# Minibinder design against an Agaricineae cell wall galactomannoprotein

The target was an antigenic cell wall galactomannoprotein from Agaricineae, possibly a single domain of it.

Target sequence: MVHITPFFLLSIATGISLATPTERTVPQVLADINVVSTRVTSLDNAITAFPLTGGSLVAALGIHTSAGTVITSLKAATGNATGPVDEIDGNSILNAVQAFEPTIQHALAEIVVKKPAFVALPVGGLPLLILQDLRFLKGNTTEFSSALIENAPESLIPAATALQNGILESFDTAISAYT

Starting binder, 73 residues in three helices: SDEIEEMEEGLKELKKLLKIMAKIEKNGGVITEKMVKAFIKLYDKIMEIDSEEAVKAKEELIEEIEKAIEKNQ

In silico complex, binder last:
């Protein structure tokens, strides 16, 4: 690492290149998925805990900030999903995403259920803020999952594509409810 | 460097605003729309800063927000 800090990180990518061997890329992608999963779980918990009546404005802002943490983790994960993976590693990645997909689905269903709770708050614009969050979450989920599919072995593309489509349909349902 | 200094000043202001808002709600007072909009604007601007130097500060901010929500309940 040397030294005229942000500019020289790109110059010194010879030993720290983002074009890493497949083996180093896969552990990082799995770690990134774990971060995404943890943050989606926190977001789902925050939405679930939000009451239908008498909700806290601080807690509603917490849902927005929690969505932001998921977005940031998706962008980081996309940046690391850069090399082809073999069938064993591809199955590990697919299984990791499948493991927390029910949490994604629950959060998207729950944010629809909670729309009246946000409309009832004494501050306008919260439903529009949530719609914006949903659109950014969908966009970043699309980018991450597409990067994974692009690098997936041919045998796993159908399953990975079906998983992506199911998640994106649930995003579309939630976005439609807030449009 | 100027971007990081602005971030650090903004973080300080945001943490102060969060503490005020959480205290108002805990005591049954009124959080104004102006406070909510100021929080959102400042938070979103800070989170848009794409710098390795900012990563730890952003994570600490998020943790403080989560703690404030928990203590308010």
């Amino acid at each position: 690492m040397v030294h005229i800090t942000p500019f020289f990180l790109l110059s010194i990518a010879t030993g720290i290149s983002l074009a890493t061997p497949t083996e180093r890329t896969v552990p990082q992608v799995l770690a990134d998925i774990n971060v995404v999963s943890t943050r989606v779980t926190s977001l789902d918990n925050a939405i679930t805990a939000f009451p239908l009546t008498g909700g806290s404005l601080v807690a509603a802002l917490g849902i927005h900030t929690s969505a932001g943490t998921v977005i940031t983790s998706l962008k980081a994960a996309t940046g690391n999903a850069t090399g082809p993976v073999d069938e064993i590693d591809g199955n590990s990645i697919l299984n990791a995403v499948q493991a927390f997909e029910p949490t994604i689905q629950h959060a998207l269903a729950e944010i629809v259920v909670k729309k009246p709770a946000f409309v009832a708050l004494p501050v306008g614009g919260l439903p529009l803020l949530i719609l914006q969050d949903l659109r950014f979450l969908k966009g970043n989920t699309t980018e991450f999952s597409s990067a994974l599919i692009e690098n997936a072995p041919e045998s796993l593309i159908p399953a990975a594509t079906a998983l992506q489509n199911g998640i994106l349909e649930s995003f579309d349902t939630a976005i439609s409810a807030y449009t | 460097s100027d971007e990081i200094e602005e971030m650090e000043e903004g973080l300080k202001e945001l943490k102060k605003l969060l503490k005020i808002m959480a205290k108002i709600e805990k005591n049954g007072g009124v959080i104004t729309e102006k406070m909510v909009k100021a929080f959102i604007k400042l938070y979103d601007k800070i989170m848009e800063i794409d710098s390795e130097e900012a990563v730890k500060a952003k994570e600490e901010l998020i943790e403080e927000i989560e703690k404030a929500i928990e203590k308010n309940q």

The site ran from target loop residue S56 along a helical stretch, L57 to T69, with V123 and L129 alongside. All structures and binding effects were computed, and none was measured. Each variant was made from, and compared with, the best design so far (the incumbent).

Variant 1. The mutation was I62->P, in binder helix 3, where isoleucine lay against target T69. The predicted outcome for binding was essentially no change, and the incumbent stayed. Proline still touched T69. It usually strains a helix, and the contacts did not explain why it was tolerated.

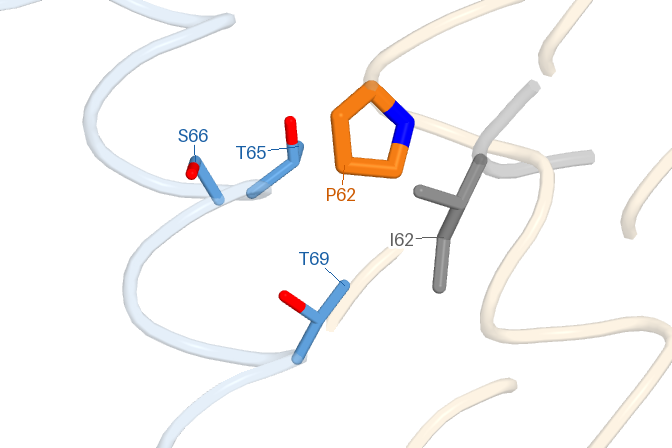
I62->P near target T65, S66 and T69, with the old side chain gray, the new one orange and target residues blue. Each close-up shows one of several predicted models, with close polar atoms joined by dashes; the text goes by what most predictions agree on, which may be fewer bonds.

Variant 2. This combined E25->K + I40->Q + A54->Y. Binder E25, in helix 1, hydrogen-bonded to target S56 and the backbone of L57 and V58. Binder I40, in helix 2, touched target L61 and L129, while A54 had no lasting contact. Predicted affinity decreased sharply, and the variant was dropped. No reliable pose emerged. Lysine cannot accept hydrogen bonds as glutamate does, and glutamine suits leucine neighbours poorly, but neither effect was isolated.

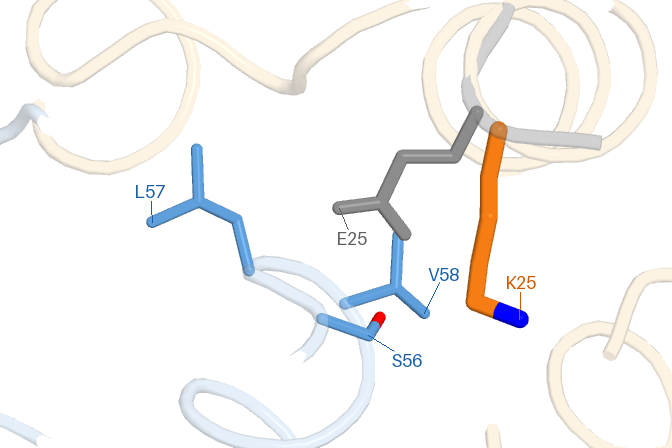
E25->K by target S56, L57 and V58, overlaid on the earlier pose.

Variant 3. I31->P altered a binder loop residue that rested on target L57. Carrying it, the binder was improved in predicted binding and became the incumbent. Proline kept the L57 contact. Binder M21 now reached target L61 and binder V30 reached target P122, though binder I69 left target V58. A stiffer loop may have positioned its surroundings better.

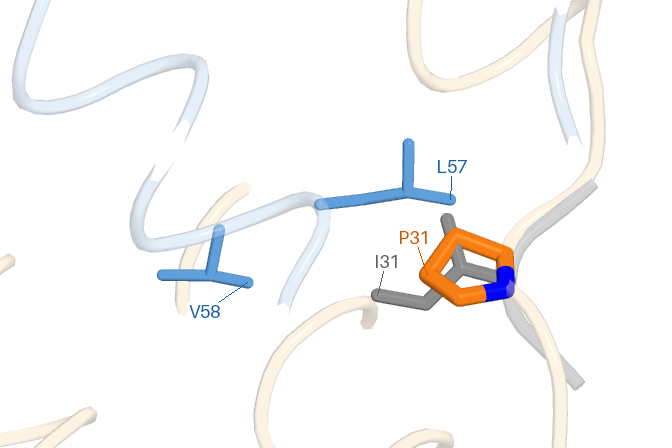
I31->P beside target L57 and V58.

Variant 4. The mutations were L18->R + Y43->I + D44->G. Binder L18 grazed target V58. In helix 2, Y43 touched target H64 and T65 and hydrogen-bonded to the T65 backbone, while D44 hydrogen-bonded to H64. Predicted affinity fell steeply, and the incumbent stood. The complex could not be modelled with confidence. Losing the ring, losing the H64 bond or placing a charge near V58 could each have contributed.

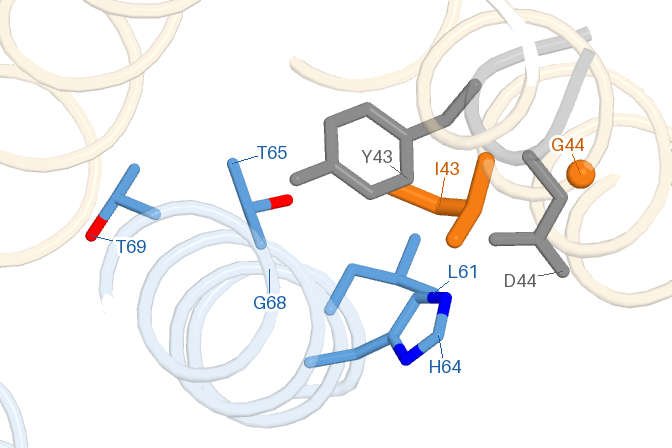
Y43->I + D44->G near target H64 and T65, overlaid on the earlier pose.

Variant 5. E59->K reversed the charge of a helix 3 residue that formed a salt bridge with target R39. The substitution was about neutral for predicted affinity and was not kept. Lysine found no lasting partner, while binder I69 regained target V58. The salt bridge apparently mattered little.

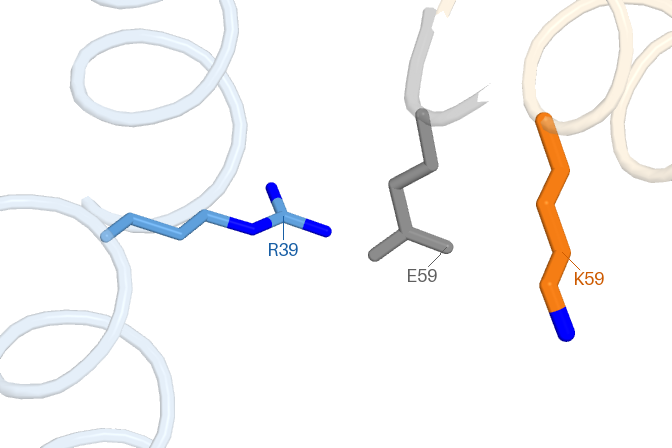
E59->K with target R39.

Variant 6. The change was M21->I, in helix 1, where methionine contacted target L61. The predicted outcome was a decline in binding, so methionine stayed. Isoleucine only brushed target V58 and L61, and binder E25 lost its S56 hydrogen bond and its packing against V58. The shorter, branched side chain probably lacked the reach and disturbed its neighbour.

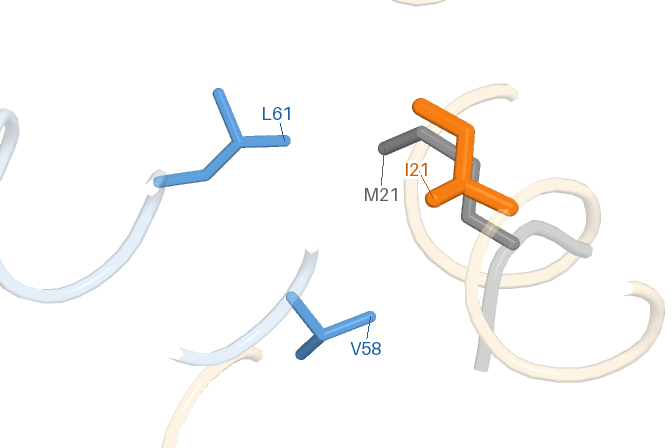
M21->I near target V58 and L61.

Variant 7. N72->L replaced a residue at the end of helix 3 with no lasting target contact. Predicted affinity increased, and the mutation was carried forward. Leucine made no steady contact either, so the interface did not explain the gain. Its greater helix propensity may have helped.

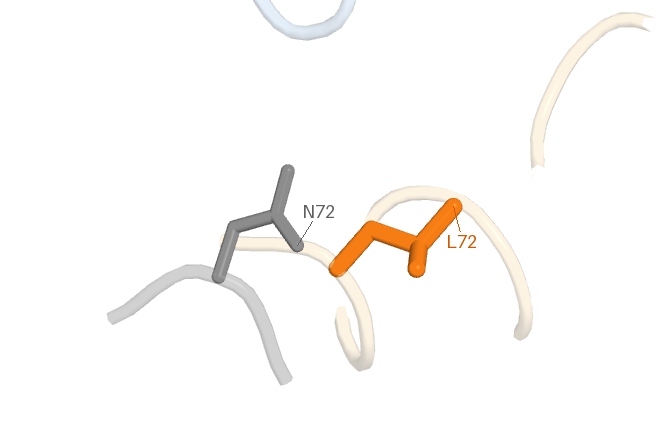
N72->L, with the old binder overlaid on the new pose and no target residue close enough to draw.

Variant 8. E66->K altered a helix 3 residue that touched target T65, S66 and T69 and hydrogen-bonded to the first two. The binder was roughly unchanged in predicted binding, and the incumbent remained. Lysine merely skimmed target S42. Binder F39, Y43 and M47 lost some packing, while V36 and I69 gained some and E33 bonded to the target G124 backbone. These shifts may have cancelled out.

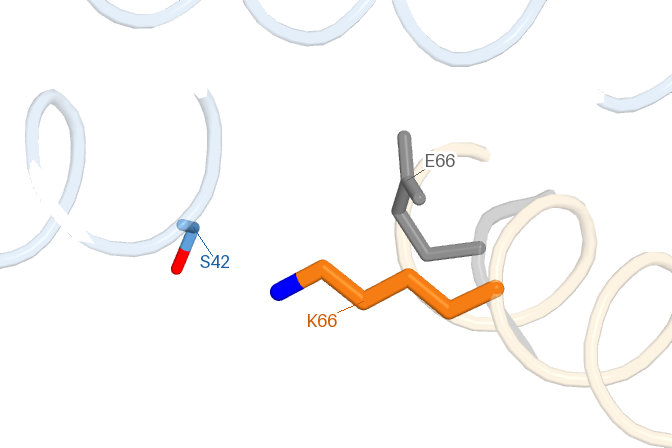
E66->K near target S42, with the old binder overlaid on the new pose.

Variant 9. P31->I restored the original loop residue in place of the proline lying on target L57. Predicted affinity fell a long way, and proline was retained. Isoleucine still touched L57, but binder D44 lost its hydrogen bond to target H64. This suggested that proline mattered through loop shape more than direct contact.

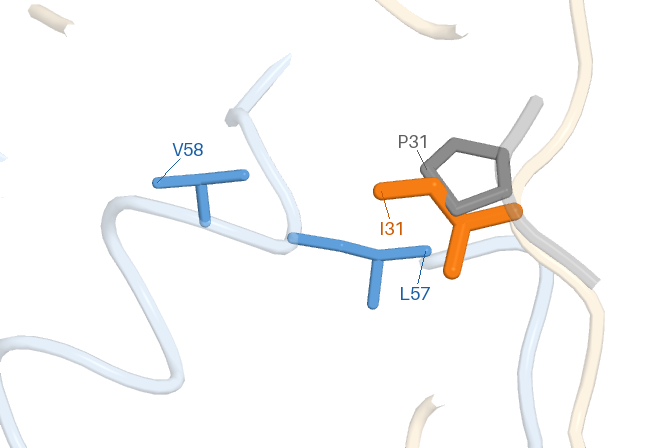
P31->I beside target L57 and V58.

Variant 10. E25->G removed the side chain that hydrogen-bonded to target S56 and the L57 backbone. The substitution greatly reduced predicted affinity and was discarded. No trustworthy pose was found. Glutamate probably anchored this end of the site, although glycine could also have loosened helix 1.

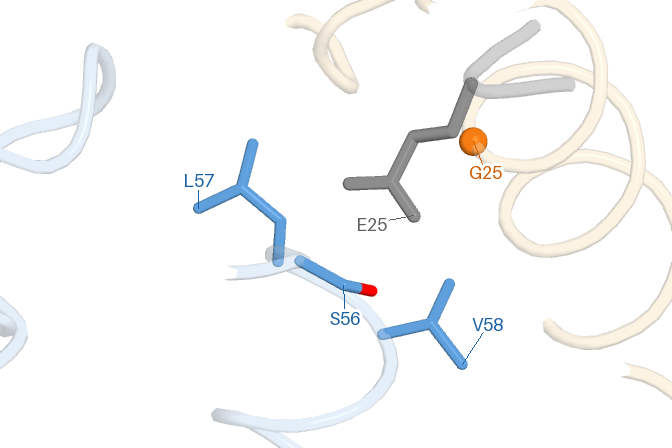
E25->G by target S56, L57 and V58, overlaid on the earlier pose.

Variant 11. The binder received P31->M + K58->Y + E66->Y. P31 touched target L57, K58 in helix 3 grazed target T72, and E66 contacted target T65, S66 and T69. The predicted outcome was a large decline, leaving the incumbent in place. The pose was uncertain. A more flexible loop or either bulky ring might have been responsible.

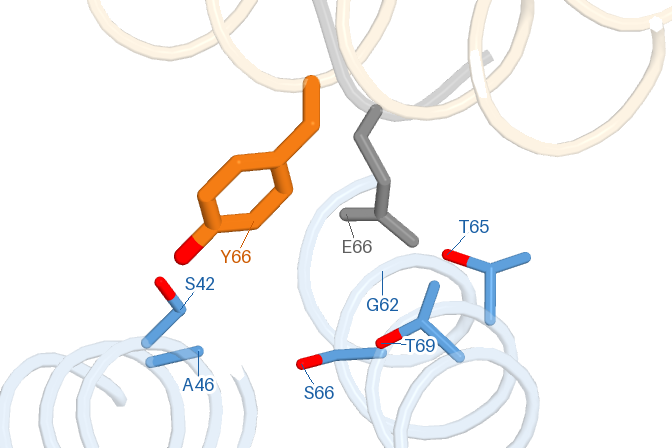
E66->Y near target S42, T65, S66 and T69, overlaid on the earlier pose.

Variant 12. K58->Y was made alone, at the lysine that lightly touched target T72. Predicted affinity decreased sharply, and lysine stayed. Again there was no dependable pose. A rigid ring may have crowded the target helix where a flexible chain fitted. This mutation alone could account for the previous result.

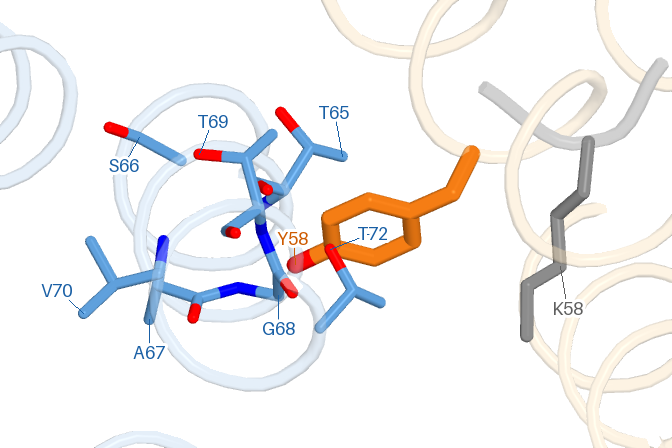
K58->Y near target T65 through V70 and T72, overlaid on the earlier pose.

Variant 13. This combined M47->Q + E59->N + I65->Q. Binder M47, in helix 2, lay against target G68, and I65, in helix 3, against target T65. Binder E59 paired with target R39 and hydrogen-bonded to target T72. The binder was severely impaired in predicted binding and was set aside. It could not be placed confidently. Since E59->K had been tolerated, the two polar replacements of hydrophobic residues were the likelier cause.

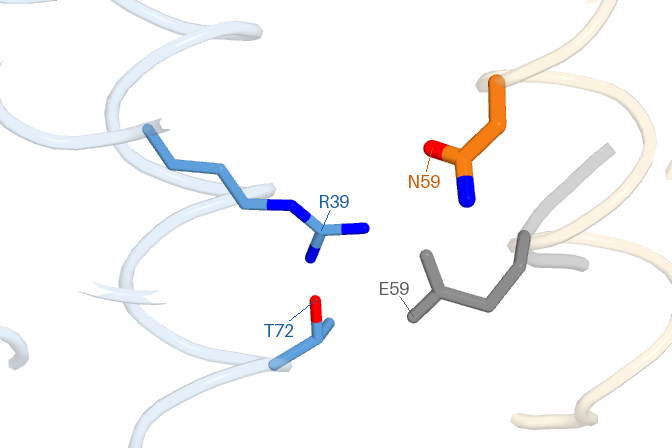
E59->N near target R39 and T72, overlaid on the earlier pose.

Variant 14. The mutations were I40->V + Y43->F + I69->A. Binder I40 touched target L61 and L129, Y43 contacted target H64 and T65 with a hydrogen bond to the T65 backbone, and I69 in helix 3 met target G62. Predicted affinity rose, making this the incumbent. V40 now touched target H64 and L129, F43 kept T65, and A69 met target A59. The R39 salt bridge and the G68 contact disappeared. Smaller nonpolar side chains may have let the helices settle more snugly, but no single mutation could be credited.

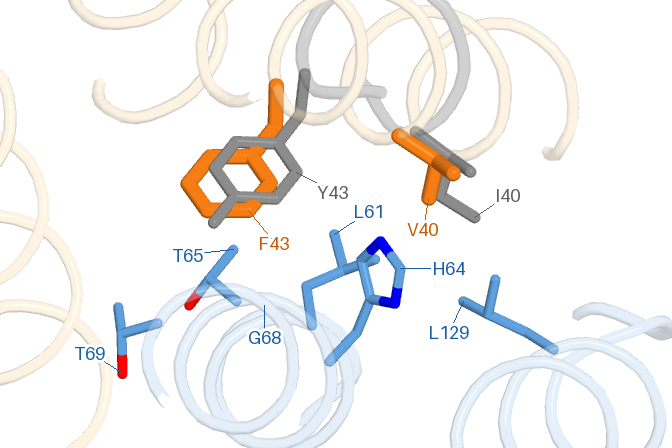
I40->V + Y43->F near target L61, H64, T65 and L129.

Variant 15. P31->I + A69->I + L72->N restored the starting residues at positions that touched target L57, A59 and V58, respectively. The combination reduced predicted affinity and was not kept. I31 still met L57, I69 spread over target V58, A59 and G62, and N72 hardly reached V58. Losing proline and leucine fitted the earlier single mutations, leaving the effect of A69->I unresolved.

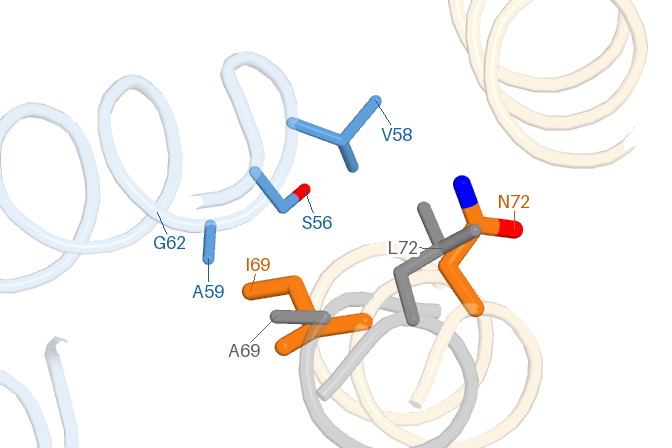
A69->I + L72->N near target S56, V58, A59 and G62.

The best design was variant 14, carrying I31->P + I40->V + Y43->F + I69->A + N72->L. Its modelled interface was confident, and its predicted binding was far better than at the start.

Final sequence: SDEIEEMEEGLKELKKLLKIMAKIEKNGGVPTEKMVKAFVKLFDKIMEIDSEEAVKAKEELIEEIEKAAEKLQ

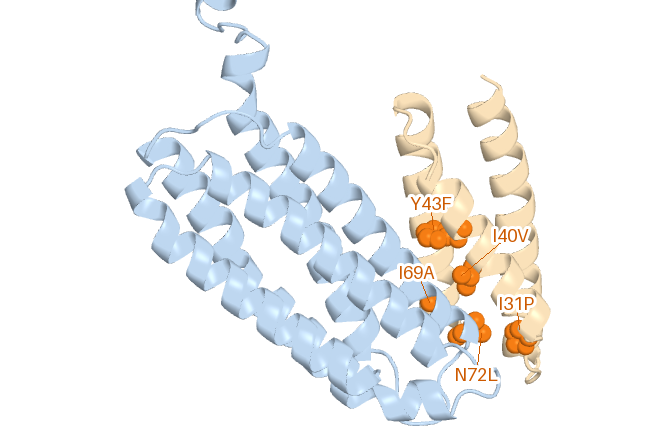
The final complex, with the target pale blue, the binder pale orange and side chains differing from the start as orange spheres.

Overall, the predictions favored a largely nonpolar binder face with a few polar contacts. Binder E25 accepted hydrogen bonds from target S56 and the adjoining backbone, and binder D44 bonded to target H64, though D44 was never mutated alone. Binder M21, V36 and F39 covered target L61, with methionine preferred over isoleucine at 21. Binder F39, F43, I62 and I65 covered target T65. The predictions also favored proline at binder position 31, leucine at 72 and, as a set, V40, F43 and A69. The salt bridge to target R39 and the hydrogen bonds of binder Y43 and E66 appeared dispensable. The binder changes to avoid were loss of E25 or P31, tyrosine at 58 and, less certainly, polar residues at 40, 47 and 65.